# Reading a Helical Binder Against a VRR-NUC Domain

The target is a VRR-NUC domain-containing protein from Hyphomicrobiales; VRR-NUC domains belong to the nuclease families. The binder is a 63-residue helical miniprotein. Every structure and binding effect discussed here was computed, not measured, and would need experiments to confirm it.

Target sequence: MKQQKKKQVHHEDIVQGAVINHLRYRRKPGVTFFAVPNGGFRSKHEAAIMKSLGVRAGVPDIILIANGHTYGLELKREKGGRTSDAQDAMMAEITAAGGTCAVAAGVDAAVGQLEAWGLIRPTTNFAKG

Starting binder sequence: QLTMRESLILFYYDMAKSFIEKKKAGEEADLKDVKRFILTIIEYYKVKDPKVDELWEEFEKLQ

Modelled complex:
Amino acid sequence: MKQQKKKQVHHEDIVQGAVINHLRYRRKPGVTFFAVPNGGFRSKHEAAIMKSLGVRAGVPDIILIANGHTYGLELKREKGGRTSDAQDAMMAEITAAGGTCAVAAGVDAAVGQLEAWGLIRPTTNFAKG
Amino acid sequence: QLTMRESLILFYYDMAKSFIEKKKAGEEADLKDVKRFILTIIEYYKVKDPKVDELWEEFEKLQ
Repeated sequence: MKQQKKKQVHHEDIVQGAVINHLRYRRKPGVTFFAVPNGGFRSKHEAAIMKSLGVRAGVPDIILIANGHTYGLELKREKGGRTSDAQDAMMAEITAAGGTCAVAAGVDAAVGQLEAWGLIRPTTNFAKG
Repeated sequence: QLTMRESLILFYYDMAKSFIEKKKAGEEADLKDVKRFILTIIEYYKVKDPKVDELWEEFEKLQ
């Protein structure tokens, strides 16, 4: 098998992409989800514009809503990933507003959290679409 | 009986195989998703298995 010549080594992006596939193909009926673009290359001017438009630091990578309840899932690489102060503050704010947040290091932990929250179907059902 | 890792690897493999079969049958299937499924197995889970290599070769023939 040929390996890709230029491999992107943004490990958290790899984790998020893998987790999103479980949501796309395993989510239960009535589960809404979306990613929050927290990163990206920005000049100081662009960052100031985004802040003025209501973009906030530390929002969890994936927001999920089901049965009137909001979930925030923060994704980290398996080792060395820590939440920033902004992430901690935002998750605390979401929790105070009635939501539920979790930090998951790696695909297995993230999928396990989605299963524990009851947001995705067992693996035996996803092949049917 | 399967570990979480094993279950997730099978999820990506089965999805990729299913999408490839749909594409061969003339049905709609997103080849970008197939690529992501296979690369997750290879690059994230570090699986080295002839069946995954065959799956990648089948994907490449559809491009």

In the predicted complex, the binder laid two helices against the target. From helix 1, F11 packed on the target's H22, R26 and F126, M15 on Y25 and F126, and F19 on Y25. Y12 hydrogen-bonded to H22 and to the backbone of A18, while L8 reached H22, V107, D108 and V111. Just before that helix, M4 sat on D108.

Helix 2 was more polar. Its D33 formed a salt bridge with the target's R24 and a hydrogen bond to Y25, and F37 packed on N21 and Y25. Farther along, Y44 packed on I14, E78 and V107, with hydrogen bonds to E78 and the backbone of V107, and Y45 hydrogen-bonded to D108. This was the first reference. Each candidate was compared with the reference of its moment and replaced it only if predicted to bind better.

## E43N and D53G

Here's what E43N and D53G together were predicted to do to this binder: keep its affinity about the same. The reference stayed as it was. E43 is on helix 2 and D53 on helix 3, and neither had a steady target contact before or after mutation. Losing two negative charges there probably mattered little because neither side chain was engaged with the target.

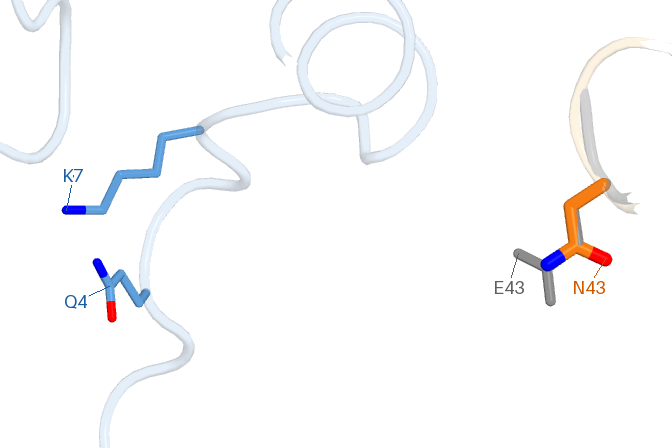
Close-up of E43N near target residues Q4 and K7, with the old side chain in gray, the new one in orange and the target's residues in blue. The close-ups each come from a single predicted structure, whose polar contacts are dashed; the description keeps to bonds found in a majority of the models.

## F19Y

Introduced into the reference, F19Y produced a large predicted loss in binding, so F19 was kept. In helix 1, F19 packed on the target's Y25. The tyrosine candidate gave no reliable placement on the target, so there was no new contact to read. Tyrosine is phenylalanine plus a hydroxyl, and that added polarity may have suited this packing position poorly.

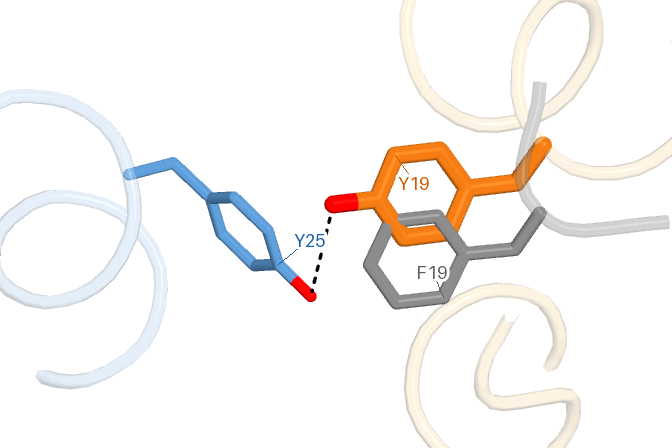
Close-up of F19Y beside the target's Y25.

## M4E and K35E

Predicted binding of the target by this binder after M4E and K35E deteriorated sharply, and neither mutation was kept. M4, in the loop before helix 1, had packed on D108; K35, on helix 2, had no steady contact. The candidate lost its dependable pose. A likely contributor is charge: E4 would put a negative side chain near the negative D108. K35E also reversed a charge, however, so the pair cannot be separated.

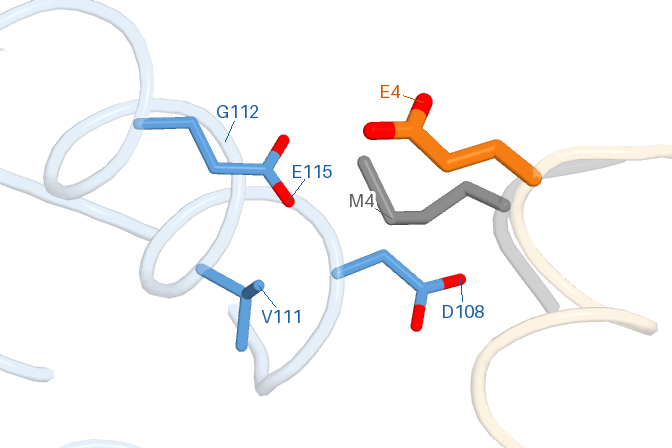
Close-up of M4E with the target's D108, V111, G112 and E115.

## M4A and K46R

Here's what M4A and K46R were predicted to do to this binder: lower its affinity clearly, though less drastically than the previous pair. The reference did not change. Alanine at position 4 no longer reached D108, plausibly because it is so much smaller than methionine. K46R, in a loop, kept its positive charge and touched nothing steadily before or after. Elsewhere Y12 lost its hydrogen bond and packing on H22, while L8 gained T123, T40 gained A18 and Y44 gained V15. Those gains did not make up the difference.

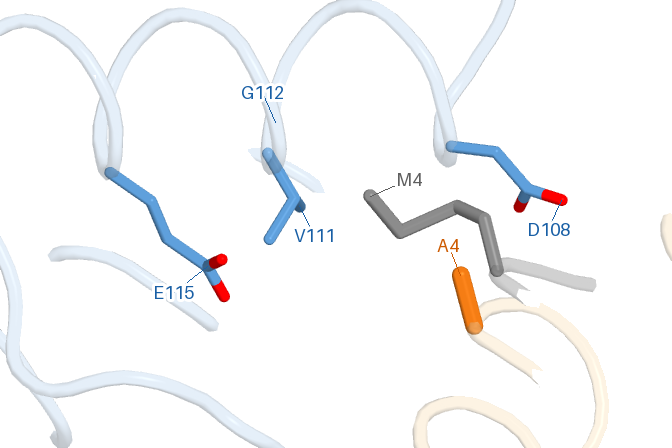
Close-up of M4A with the target's D108, V111, G112 and E115.

## Y45R

Introduced into the reference, Y45R produced a large predicted loss in binding, and Y45 stayed. This helix 2 tyrosine had hydrogen-bonded to the target's D108. An arginine facing an aspartate looks attractive on charge alone, yet the candidate had no trustworthy pose. The contacts do not explain why; one inference is that the aromatic ring mattered as well as the polar group.

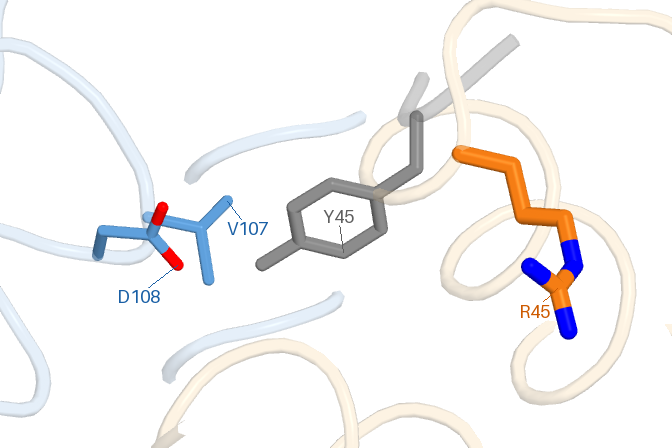
Close-up of Y45R with the target's V107 and D108.

## S7D and F19L

Predicted binding of the target by this binder after S7D and F19L improved plainly, and both mutations were carried into a new reference. On helix 1, D7 gained a hydrogen bond to T123 where S7 had no steady contact, and L19 still packed on Y25. On helix 2, D30 gained a salt bridge with R24, the backbone of D33 a hydrogen bond to N21, and R36 packing on N21. L8 lost V107, and Y12 lost its contacts with A18. Leucine is nonpolar like phenylalanine but smaller, which may have eased the fit; how much each mutation contributed was not resolved here.

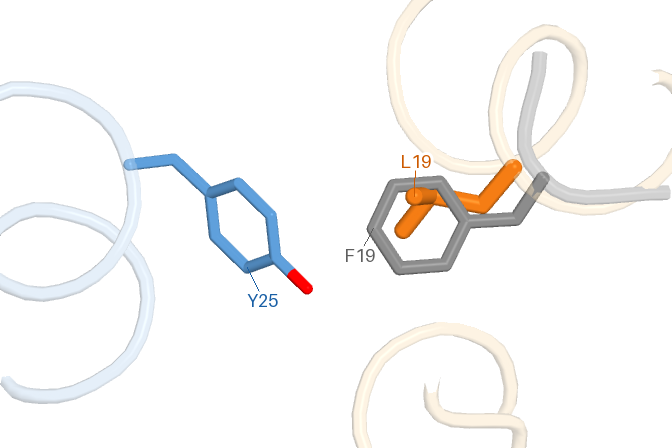
Close-up of F19L beside the target's Y25.

## L19Y and D33M

Here's what L19Y and D33M were predicted to do to this binder: lower its affinity severely. The reference held. In it, L19 packed on Y25, while D33 made a salt bridge with R24, a hydrogen bond to Y25 and a backbone hydrogen bond to N21. With both changed, no dependable pose remained. Methionine has no charge to pair with R24, a probable part of the loss, but tyrosine at 19 may have contributed too.

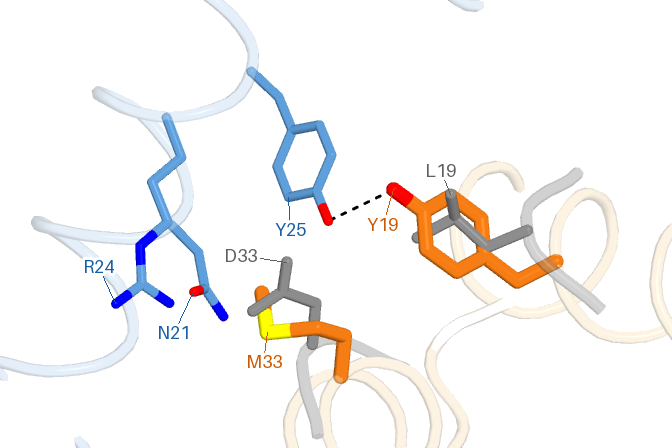
Close-up of D33M and L19Y with the target's N21, R24 and Y25.

## F11Q

Introduced into the reference, F11Q produced a large predicted loss in binding, so F11 remained. This helix 1 phenylalanine packed on four target residues: H22, R26, T123 and F126. The glutamine candidate did not settle into a credible pose. Glutamine is polar and lacks an aromatic ring, so it was probably a poor substitute at a spot built on packing.

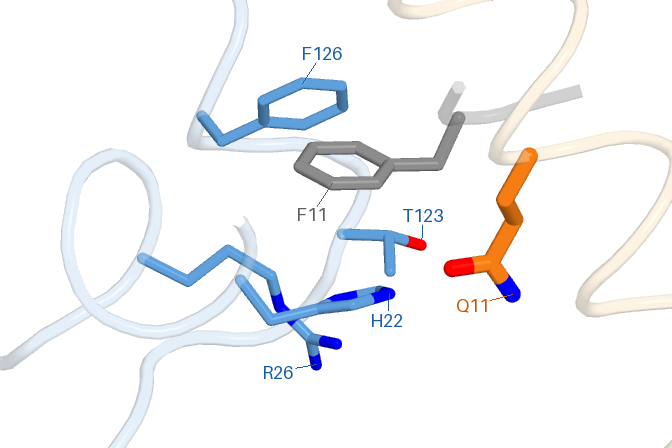
Close-up of F11Q with the target's H22, R26, T123 and F126.

## R36K and Y44R

Predicted binding of the target by this binder after R36K and Y44R deteriorated sharply, and both were dropped. R36 had packed on G17 and N21. Y44 packed on I14, V15 and V107, and hydrogen-bonded to E78 and the backbone of V107. The new pose was unreliable. R36K kept the positive charge, whereas Y44R gave up an aromatic ring amid several contacts, so Y44R is the likelier culprit, though the pair leaves this unproven.

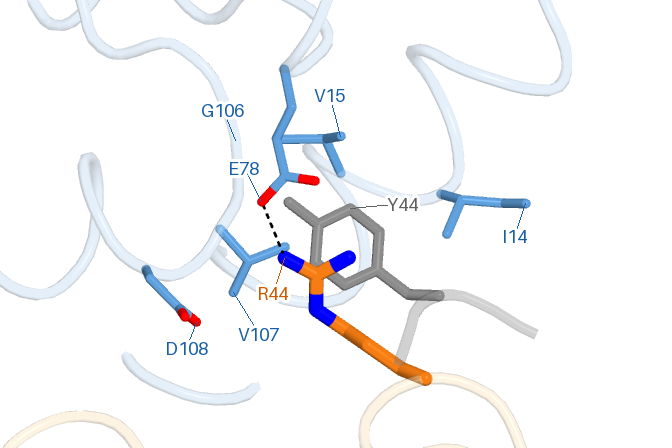
Close-up of Y44R with target residues including E78, V107 and D108.

## R36H

Here's what R36H was predicted to do to this binder: lower its affinity severely. R36 stayed in the reference. Locally the swap looked respectable, since H36 packed on G17 and A18 and hydrogen-bonded to N21. Elsewhere, D30 lost its salt bridge with R24 and the D33 backbone lost its hydrogen bond to N21. Those losses may have contributed, but the contacts do not fully account for so large a drop.

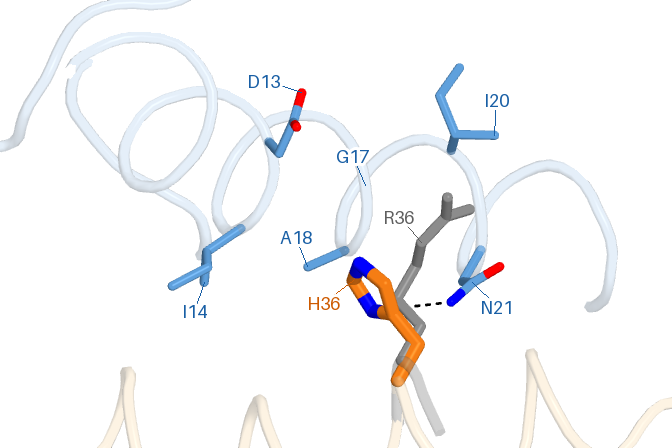
Close-up of R36H with target residues including G17, A18 and N21.

## I42V and E43Q

Introduced into the reference, I42V and E43Q produced no real net change in predicted binding, and the reference was left alone. V42 picked up packing on the target's M1, which I42 had lacked. E43 had only grazed V9 and I14, and Q43 grazed I14 alone. These contacts lie at the margin of the interface, which probably explains the tolerance.

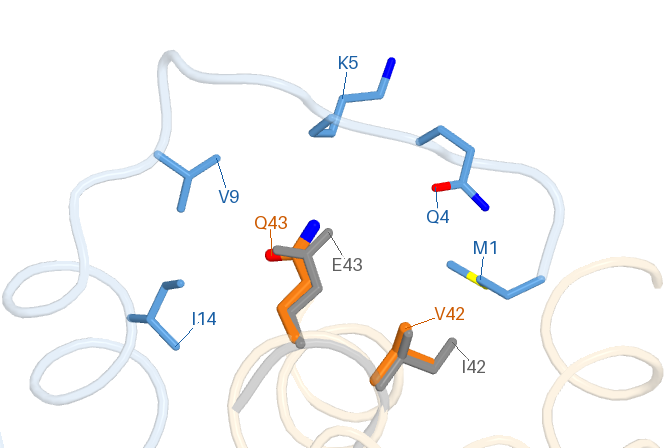
Close-up of E43Q and I42V with target residues including M1, V9 and I14.

## D33G

Predicted binding of the target by this binder after D33G deteriorated sharply, so D33 was retained. As a single mutation, this is an informative test. G33 kept the backbone hydrogen bond to N21 but lost the salt bridge with R24 and both contacts with Y25. T40 gained packing on A18, while R36 lost N21. The missing negative charge opposite R24 is a reasonable explanation, although glycine can also loosen a helix.

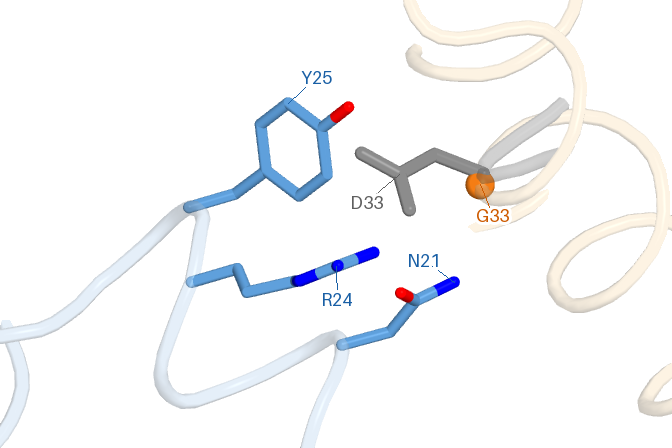
Close-up of D33G with the target's N21, R24 and Y25.

## R36I

Here's what R36I was predicted to do to this binder: raise its affinity plainly. I36 became part of the new reference. It packed on the same G17 and N21 as the arginine had. Elsewhere, R5 gained packing on D108 and a salt bridge with E115, and T40 gained A18. In exchange, M4 lost D108, D7 lost T123 and D30 lost R24. A nonpolar side chain may simply suit this packing position better than a charged one.

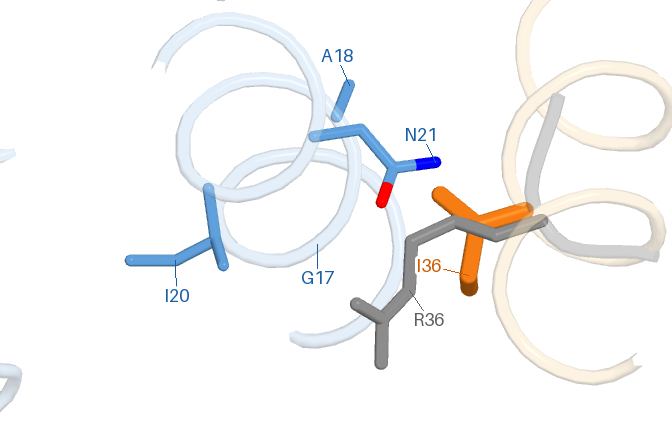
Close-up of R36I with the target's G17, A18, I20 and N21.

## L8M and Y45L

Introduced into the reference, L8M and Y45L produced a large predicted loss in binding, and neither was kept. M8 actually touched more than L8 had, packing on H22, D108 and V111 rather than V111 alone. L45, however, lost both the hydrogen bond and the packing that Y45 had made with D108. Leucine cannot make that side-chain hydrogen bond, a likely factor, but the two effects were not separated.

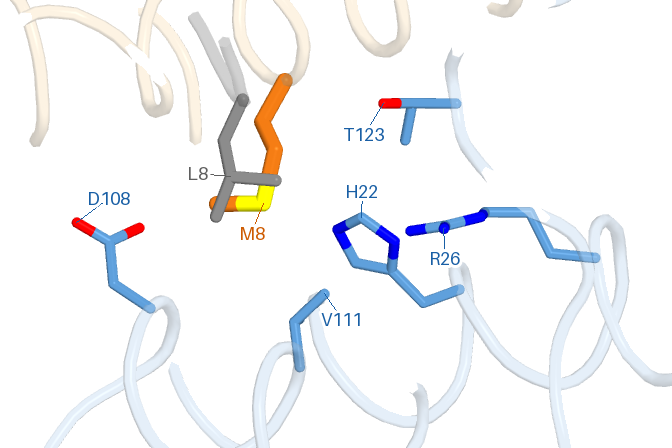
Close-up of L8M with target residues including H22, D108 and V111.

## Y12W

Predicted binding of the target by this binder after Y12W deteriorated sharply, and Y12 stayed. Tyrosine had packed on and hydrogen-bonded to H22. Tryptophan packed on A18, N21 and H22 but lost that hydrogen bond, and L19 lost Y25. D7 regained T123 without rescuing the candidate. The larger ring system may have crowded its surroundings: more local contacts did not mean better predicted binding.

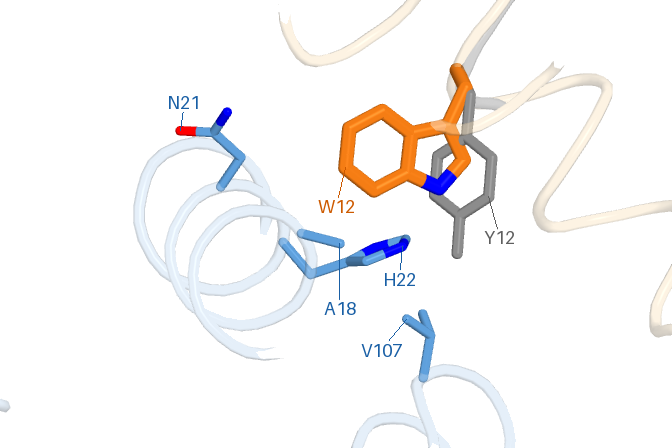
Close-up of Y12W with the target's A18, N21, H22 and V107.

## E43R

Here's what E43R was predicted to do to this binder: leave its affinity about the same. The reference kept E43. Arginine still packed on I14 and added a hydrogen bond to the backbone of V9. Even reversing the charge had little predicted effect, which suggests that this position adds little to binding.

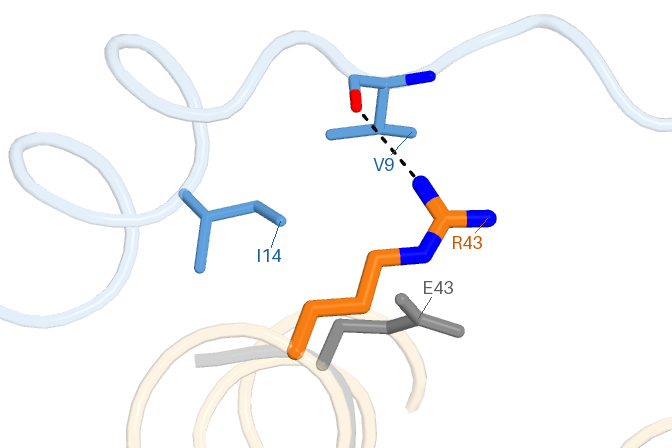
Close-up of E43R with the target's V9 and I14.

## F37I and Y44F

Introduced into the reference, F37I and Y44F produced a large predicted loss in binding, and both aromatic originals were kept. F37 had packed on N21 and Y25. Y44 had packed on H11, V15, E78 and V107, with hydrogen bonds to E78 and the backbone of V107. No reliable pose survived. Phenylalanine lacks the hydroxyl needed for those hydrogen bonds, which may have hurt, but the loss of the ring at 37 is equally open to blame.

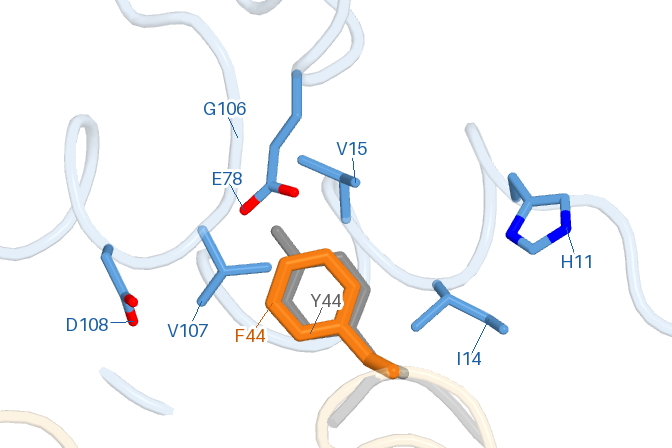
Close-up of Y44F with target residues including H11, E78 and V107.

## T40L and Y45N

Predicted binding of the target by this binder after T40L and Y45N deteriorated sharply, so both were set aside. L40 still packed on A18, but N45 lost its contacts with D108. The whole pose shifted: I36 lost G17, E43 lost I14 and Y44 lost H11, while D30 regained R24. Asparagine is polar but smaller than tyrosine and has no ring, which may explain the lost contact; T40L's share is unknown.

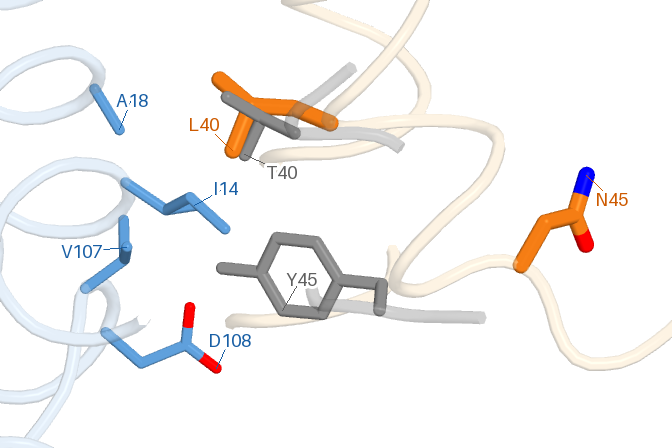
Close-up of T40L and Y45N with the target's I14, A18, V107 and D108.

## L19F

Here's what L19F was predicted to do to this binder: lower its affinity clearly, though not catastrophically. The reference kept L19. F19 still packed on Y25, and D7 regained its hydrogen bond to T123, but I36 lost N21. With the other mutations held fixed, the smaller leucine was favored, perhaps because it fits more easily.

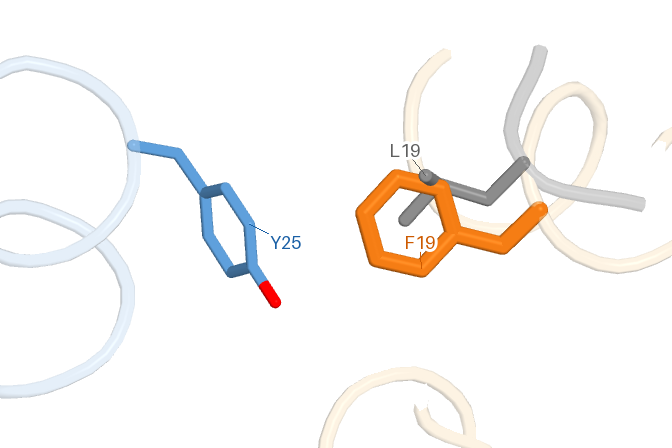
Close-up of L19F beside the target's Y25.

## The final design

The overall best was the reference carrying S7D, F19L and R36I, predicted to bind far better than the starting design.

Final binder sequence: QLTMREDLILFYYDMAKSLIEKKKAGEEADLKDVKIFILTIIEYYKVKDPKVDELWEEFEKLQ

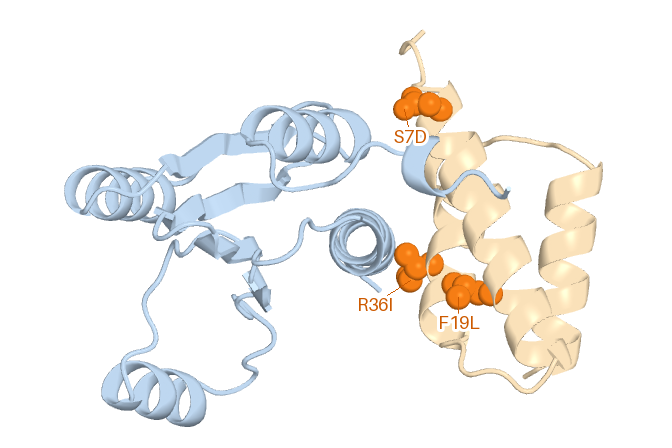
The whole final complex, with the target in pale blue, the binder in pale orange and the side chains that differ from the start as orange spheres.

## What this target wants from a binder

The predictions favor a nonpolar and aromatic face on helix 1. F11 should stay aromatic against H22, R26, T123 and F126; glutamine failed there in the model. Position 19 favors leucine against Y25: phenylalanine was weaker, and tyrosine did badly alone and in a pair. Y12 is best left as tyrosine beside H22.

On helix 2, position 33 calls for a negative side chain facing the target's R24 and Y25. Position 36 favors nonpolar isoleucine near G17 and N21 over arginine or histidine. Y45 should remain tyrosine beside D108: arginine alone fared badly, as did leucine and asparagine in pairs. Y44 and F37 also look important, but their replacements were only tested in company.

Position 4 disfavored both glutamate and alanine, again in pairs, so its own role is less certain, as is the benefit of D7. Position 43 is permissive. Above all, avoid judging a mutation by its contact count: R36H and Y12W both kept or gained local contacts, yet were predicted to bind much worse.